# An antibody Fv against an excisionase family DNA-binding domain

## The starting design and its footprint

The starting design is an antibody Fv whose heavy and light chains both rest against an excisionase family DNA-binding domain from Bacillota. Residues are numbered sequentially along each chain, not by an antibody scheme. All structures and binding changes described here are computational predictions, and none has been confirmed by measurement.

Target sequence: MSVPYINYKQLEEFYTIKGTCELFEMSKSELKAACEKYNVQPRQNEIGVYGFVKYDICRLHNLLYYEGRNHDSDVREEDPWA

Starting design: VH: EVQLVESGGGLVQPGGSLRLSCAASEITISKYVMRWVRQAPGKGLEWVSDILASGTINYADSVKGRFSISRDNSKNTMYLQMSDLRAEDTAVYYCARVHIEKNYRKEVWGQGTTVTVSS VL: DIQMTQSPASLSASVGDRVTISCQASQDIIDFLNWYQHKPGRAPKLLIFDASKLQTGVPSRFSGSGSGTHFTLTISSLQPEDIATYYCLQFATPHLTFGGGTKVEIK

Folding the sequences together gives this model.
Amino acid sequence: MSVPYINYKQLEEFYTIKGTCELFEMSKSELKAACEKYNVQPRQNEIGVYGFVKYDICRLHNLLYYEGRNHDSDVREEDPWA
Amino acid sequence: EVQLVESGGGLVQPGGSLRLSCAASEITISKYVMRWVRQAPGKGLEWVSDILASGTINYADSVKGRFSISRDNSKNTMYLQMSDLRAEDTAVYYCARVHIEKNYRKEVWGQGTTVTVSS
Amino acid sequence: DIQMTQSPASLSASVGDRVTISCQASQDIIDFLNWYQHKPGRAPKLLIFDASKLQTGVPSRFSGSGSGTHFTLTISSLQPEDIATYYCLQFATPHLTFGGGTKVEIK
């Protein structure tokens, strides 16, 4: 899974879940899996909308940008359940 | 025991070409970030190029268009093809394998190979 | 590209001294900064990643702090084996940038 380059300087302070999916060019299910892998949970803003603050966006993006395709959901070699 | 070994350095004239190799043993390079870093005599470290696990390739502006990074997973070897070499490319070139996770880093570095560009 | 400015360029201290090295980025890089130790004839060695996280196998006298544009590496009690040049590296952009380095010597 590959995410596009993002200029962190130009990010807003908060993105909805949908906005984050658009920013990372990934589906909700892919974003949810990434959040679970890196333990980054959506937060509610002041009006109750779920999304991510800038710091969490940057951290999650940087990890996805540099981490490879070999994550726990891939076959870890001889996994009979993969 | 040495896990990454650079080779292919040497003396070359300006405008010439060289291919550096970074051969891995006892570790693999597939699905990892691979990196070239160089140090010119009397200077600091300078990042040269990355090839990411995704296959994305990035170059420093000083080498873009002249250098080409590649990875041959079947030979467990990364390459740096250098063309149109200039005096400022004279340096020790290090390769590295970088493993990045949220709370974990592991870097394996080679010991370097020397490139000298001189008429 | 992001410019990384290290200071001082060199320093000399006694064994046991507290040493602080700084690195300043030309723009906000969050905490996407590593510190490396480089000894002549050796490969660079990662000391601190993500500004403040100590790498496995690195002595606890090394610590890092900072975020945004200003970062520090501290050696709480300088040892003879710490003679080296220290570099910061930013990875907030696809074009990685090292600082100019800080050479540390023993008096």

The Fv straddles a helical stretch of the target between Y55 and Y66. Heavy V33, L52 and I100 and light F91 gather around target Y66, while heavy N58 hydrogen-bonds to the neighboring Y65. Light F32 lies against target Y8, C58, R59 and N62, and light I30 covers Y55 and C58. Light D31 and D50 form salt bridges with target R59, and heavy K102 reaches target Y38 and L63.

Each variant is compared with its parent, the best design up to that point.

## Loops around the central helix

Heavy I100M + heavy E101D + light D31L is predicted to improve binding. Heavy M100 keeps the contact with target Y66 and adds packing and a backbone hydrogen bond to E67, while heavy D101 remains peripheral. Light L31 gives up a hydrogen bond to target Y55 and the salt bridge to R59, leaning on the Y55 ring instead. Added nonpolar contact may outweigh these losses, though no single mutation can be credited. This variant becomes the parent.

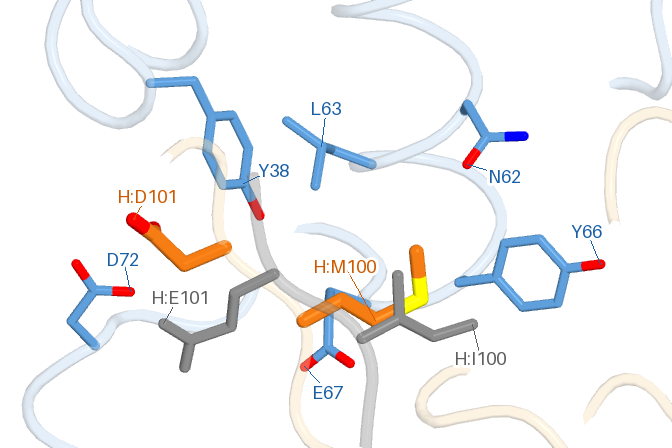
Heavy I100M and E101D are shown near target Y38, L63, Y66 and E67, with old side chains gray, new ones orange and target residues blue. Here and below, any dashes link polar atoms that lie close in one sampled model; the text counts only contacts that most of the models share.

With heavy N58I + heavy Y104K + light L96M, predicted binding is much weaker. In the parent, these positions only graze target Y65, D72 and Y66, respectively. The variant has no reliable pose, and such faint contacts do not explain the loss.

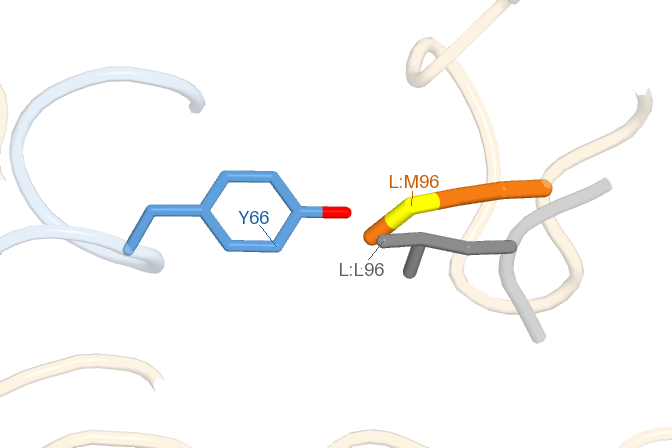
Light L96M is shown beside target Y66.

Light A92I is predicted to be severely damaging. The alanine sits at the fringe of target Y8 and N62. Isoleucine presses on Y8, but the pose shifts, and light F32 loses its packing against Y8 and light F91 against N62. New contacts from light Q27 and T93 apparently do not compensate, suggesting that the branched side chain displaces more useful neighbors.

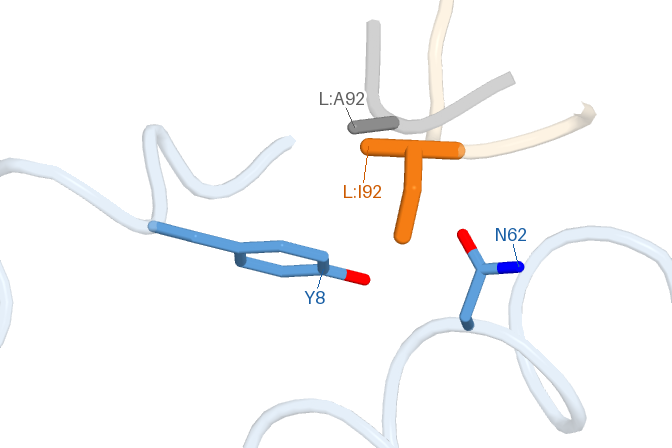
Light A92I is shown with target Y8 and N62.

Heavy R35F + heavy H99R + light I30W is computed to be highly unfavorable. The heavy positions merely skim target Y66 and E67, whereas light I30 fits against Y55 and C58. Tryptophan may be too large there, but no dependable complex emerges and the cause cannot be isolated.

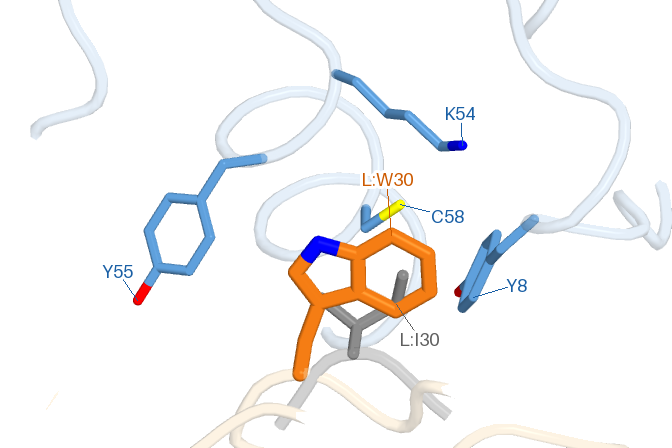
Light I30W is shown among target Y8, K54, Y55 and C58.

Heavy V33H + light L31I + light T93A underperforms in silico by a wide margin. Heavy H33 still meets target Y66, light I31 still meets Y55, and light A93 gains a backbone hydrogen bond to Y66. The contacts offer no clear explanation, although a polar imidazole may suit Y66 less well than valine.

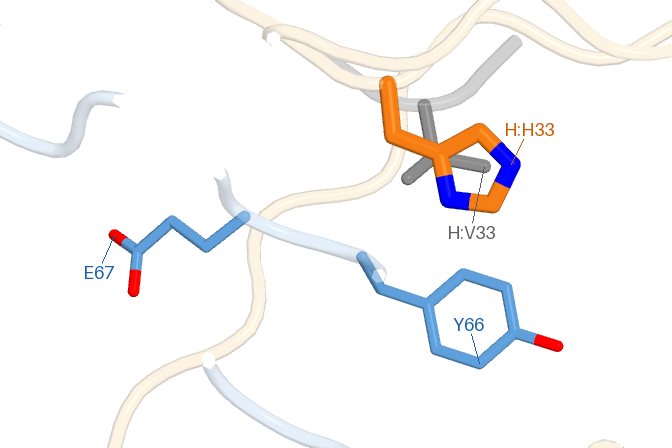
Heavy V33H is shown next to target Y66 and E67.

## The heavy-chain edge near target G68

Heavy Y32W is predicted to be tolerated, with essentially no change in binding. The tyrosine hydrogen-bonds to the backbone of target D74, while tryptophan lies along G68, R69 and D72 and hydrogen-bonds to D72. Light I30 also picks up target Y8. The exchange appears to be even, and the parent is retained.

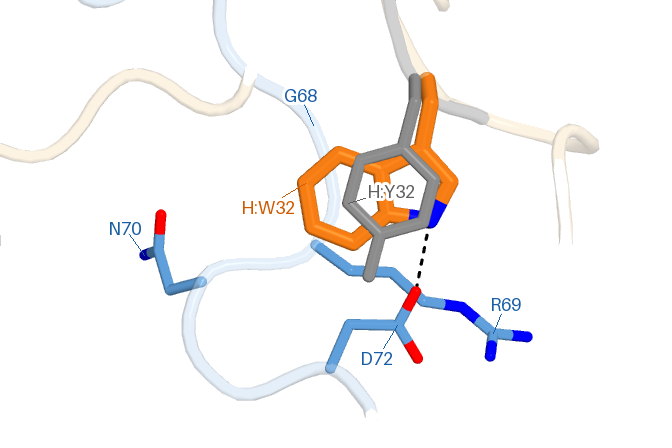
Heavy Y32W is shown near target G68, R69 and D72, with the old binder superimposed on the new pose.

Heavy A53W is predicted to impair binding. Alanine touches target E67 and makes a backbone-to-backbone hydrogen bond with Y66. Tryptophan spreads over target M1, S2 and Y66 through R69 and bonds to the backbone of Y65 and E67. However, the original hydrogen bond disappears, and a shift in pose brings heavy D101 near the like-charged target E67. The close approach allowed by alanine seems worth more than the added surface.

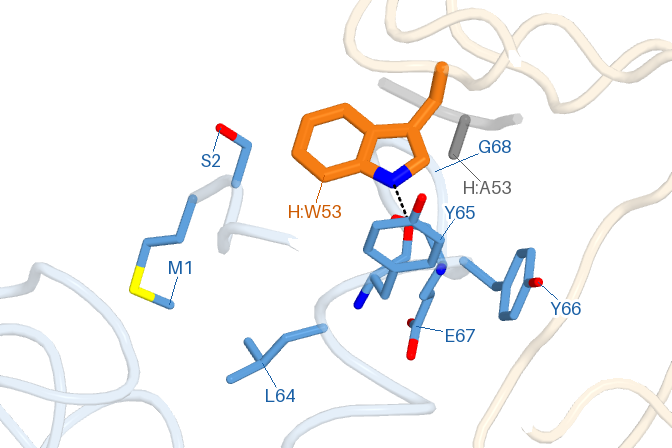
Heavy A53W is shown with target M1, S2, Y65, Y66, E67 and G68.

Predicted binding is far weaker for heavy A53F + heavy Y104K + light L31Y, which yields no trustworthy pose. Rings replace the alanine beside target Y66 and the leucine on Y55, and lysine replaces a tyrosine at the edge of D72. Crowding at heavy 53 would agree with the tryptophan result, but the other mutations may contribute.

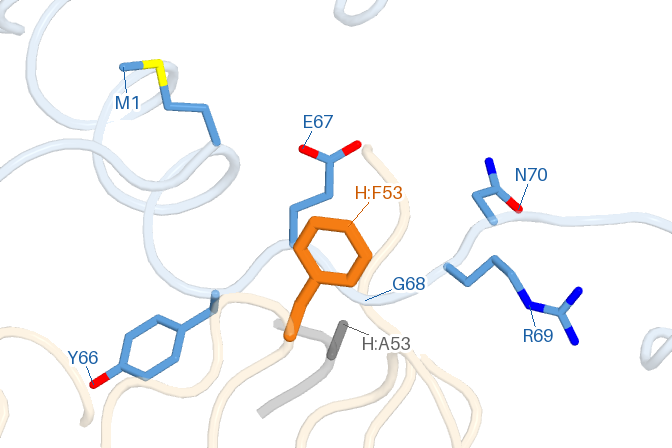
Heavy A53F is shown near target Y66, E67 and G68.

## Side chains facing target Y8, Y65 and Y66

Light F32H is predicted to impair binding sharply. Phenylalanine spans target Y8, C58, R59 and N62. Histidine still lies against Y8 and N62 and forms hydrogen bonds to Y8 and the C58 backbone, but it no longer covers C58 or R59. Light Q27 also gains contact with target K9. The site seems to prefer a broad nonpolar ring to additional hydrogen bonds.

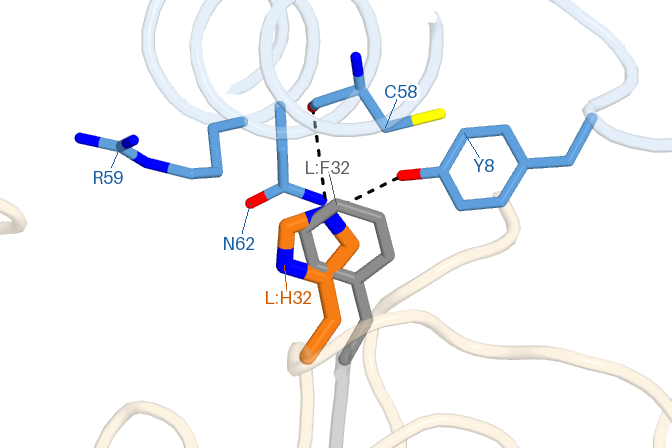
Light F32H is shown among target Y8, C58, R59 and N62.

Heavy L52M is computed to be very unfavorable. Leucine bridges target Y65 and Y66, whereas methionine holds only Y66. The branched shape probably matters here, since a similarly hydrophobic but linear side chain does not replace it.

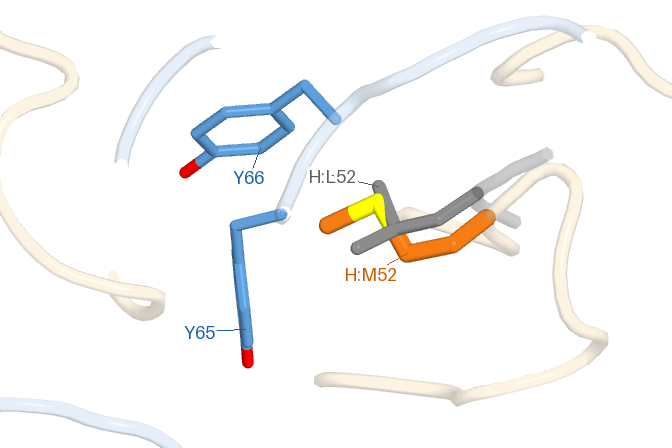
Heavy L52M is shown against target Y65 and Y66.

For light A92P, predicted binding is much weaker, and the complex cannot be placed with confidence. Alanine makes little contact with target Y8 and N62, but proline restricts the backbone directly after light F91, whose main chain hydrogen-bonds to N62. Together with the isoleucine result, this suggests that the position needs a small residue that leaves the loop undisturbed.

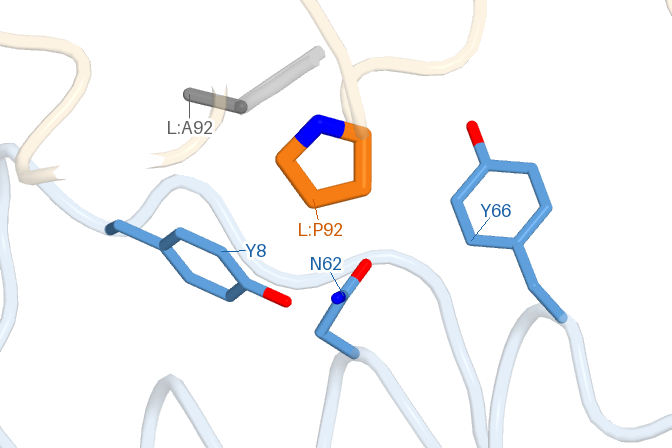
Light A92P is shown near target Y8, N62 and Y66.

Heavy I27Q + heavy N58I + light L96M is predicted to be highly damaging. The original residues only brush target E77, Y65 and Y66, respectively, and the variant lacks a credible pose. Heavy N58I and light L96M have already appeared together in a poor variant, which casts suspicion on the pair without separating them.

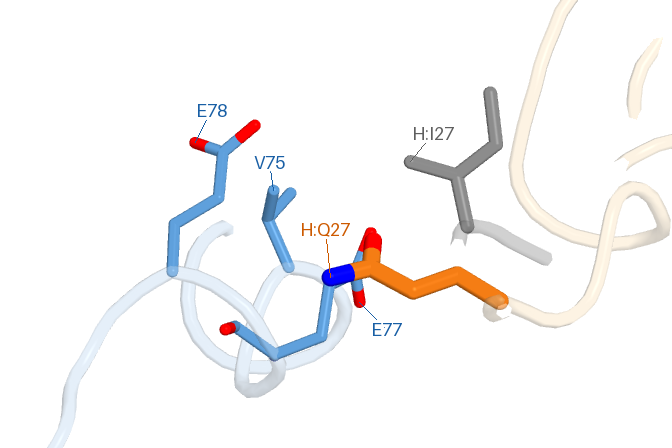
Heavy I27Q is shown near target V75, E77 and E78, with the variant superimposed on the earlier design's pose.

Heavy L52K strongly underperforms in silico and leaves the pose uncertain. Lysine puts a flexible, charged chain where leucine meets target Y65 and Y66. Like methionine, it lacks the branch that appears to fit these rings, and its charge may be costly to bury.

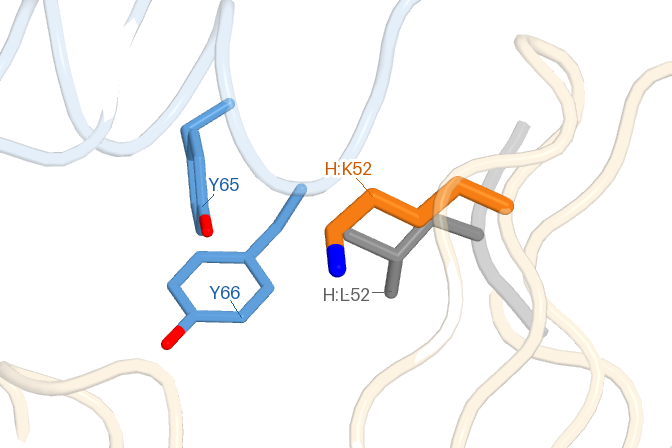
Heavy L52K is shown beside target Y65 and Y66.

## The rim of the site

Heavy S54Y + heavy N58V + light T93M is predicted to impair binding severely. Heavy Y54 extends the serine's contact with target S2 to G68, light M93 settles against target Y5, and light P94 gains Y65. Heavy V58, however, has no consistent partner. Losing the asparagine's ability to hydrogen-bond to target Y65 may matter, although that contact is faint in the parent.

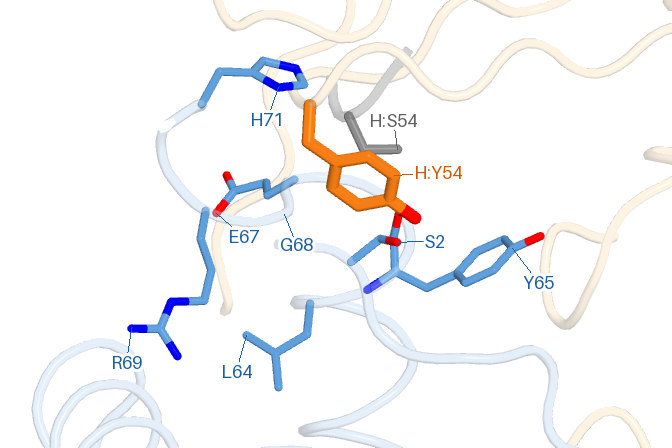
Heavy S54Y is shown near target S2, E67 and G68.

Heavy N58I + light T93E + light P94L is computed to be strongly unfavorable, with no well-defined pose. It removes the proline resting on target Y5 and introduces a charge near Y5 and Y66. Every variant replacing heavy N58 fares badly, but none changes it alone.

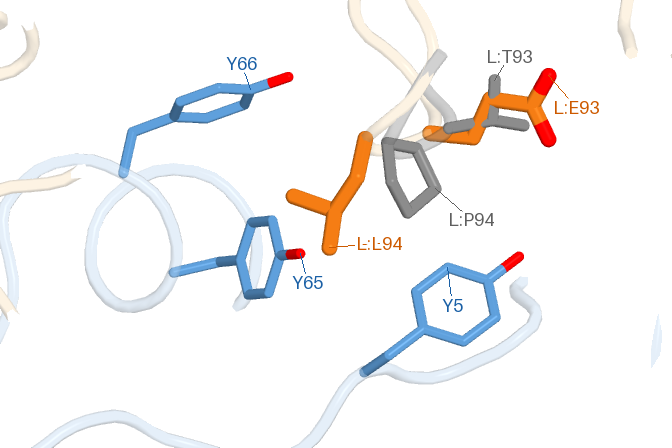
Light P94L and T93E are shown near target Y5, Y65 and Y66, with the variant superimposed on the earlier design's pose.

With light I30L, predicted binding is far weaker. Leucine keeps the contacts with target Y55 and C58 and even adds Y8, so the contacts do not account for the result. Isoleucine's branching next to the backbone may better support the fit or the loop's shape.

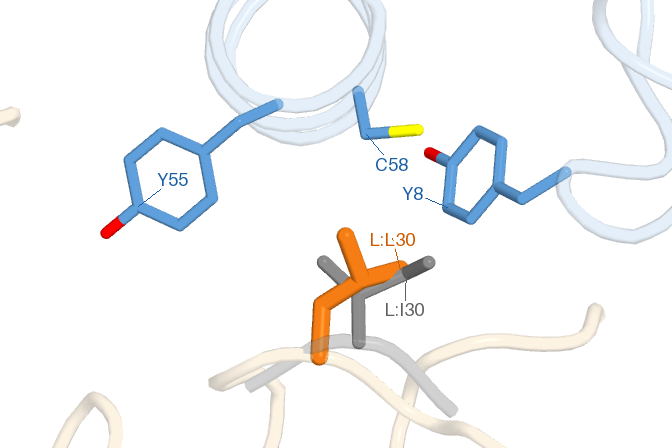
Light I30L is shown with target Y8, Y55 and C58.

Heavy K102Y is predicted to be advantageous. Lysine lies against target Y38, while tyrosine contacts both Y38 and R59. Heavy D101 now also rests on Y38, although light K53 comes near the like-charged R59. An aromatic ring can pair well with both tyrosine and arginine, and removing a positive charge near R59 may also help. This mutation is carried forward.

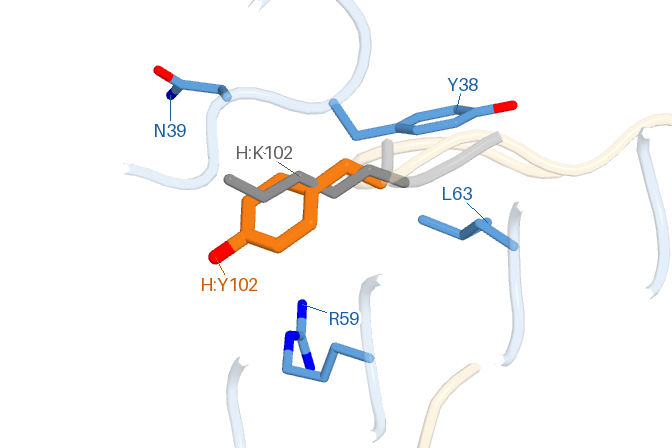
Heavy K102Y is shown among target Y38, N39, R59 and L63.

## The resulting complex

The best design overall carries heavy I100M + heavy E101D + heavy K102Y + light D31L. Its predicted binding is much stronger than that of the starting design, and its interface is modelled with confidence. In this complex, heavy N58 hydrogen-bonds to target Y65, and heavy K106 forms a salt bridge with target E78.

Final design: VH: EVQLVESGGGLVQPGGSLRLSCAASEITISKYVMRWVRQAPGKGLEWVSDILASGTINYADSVKGRFSISRDNSKNTMYLQMSDLRAEDTAVYYCARVHMDYNYRKEVWGQGTTVTVSS VL: DIQMTQSPASLSASVGDRVTISCQASQDIILFLNWYQHKPGRAPKLLIFDASKLQTGVPSRFSGSGSGTHFTLTISSLQPEDIATYYCLQFATPHLTFGGGTKVEIK

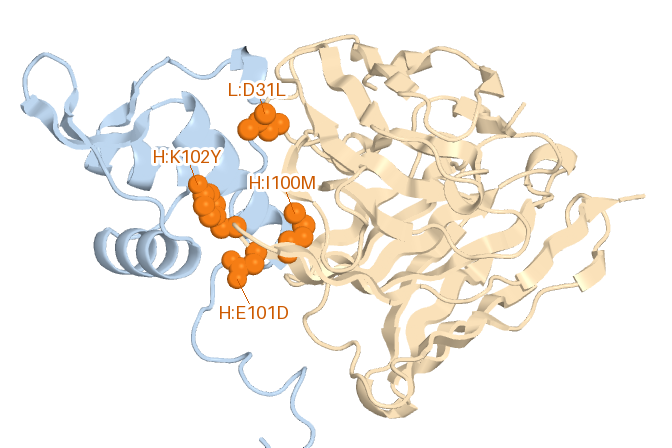
The whole final complex is shown with the target pale blue, the binder pale orange and the side chains that differ from the start as orange spheres.

## What the target asks of a binder

The predictions favor closely fitted nonpolar side chains around target Y65 and Y66, especially leucine at heavy 52, supported by heavy V33 and light F91. Methionine at heavy 100 extends this patch to target L63 and E67, though it is only tested alongside heavy D101 and light L31. Toward target Y8, Y55 and C58, they favor phenylalanine at light 32 and isoleucine at light 30. Target Y38 and R59 suit a tyrosine at heavy 102.

Heavy 53 and light 92 are best left as alanine, which appears to preserve the pose and the nearby backbone hydrogen bonds to target Y66 and N62. Keeping heavy N58 is prudent on less direct evidence, while heavy 32 accepts either tyrosine or tryptophan. The predictions argue against bulk at the alanine positions, proline at light 92, polar replacements at heavy 52 or light 32, and even conservative changes of shape at heavy 52 or light 30.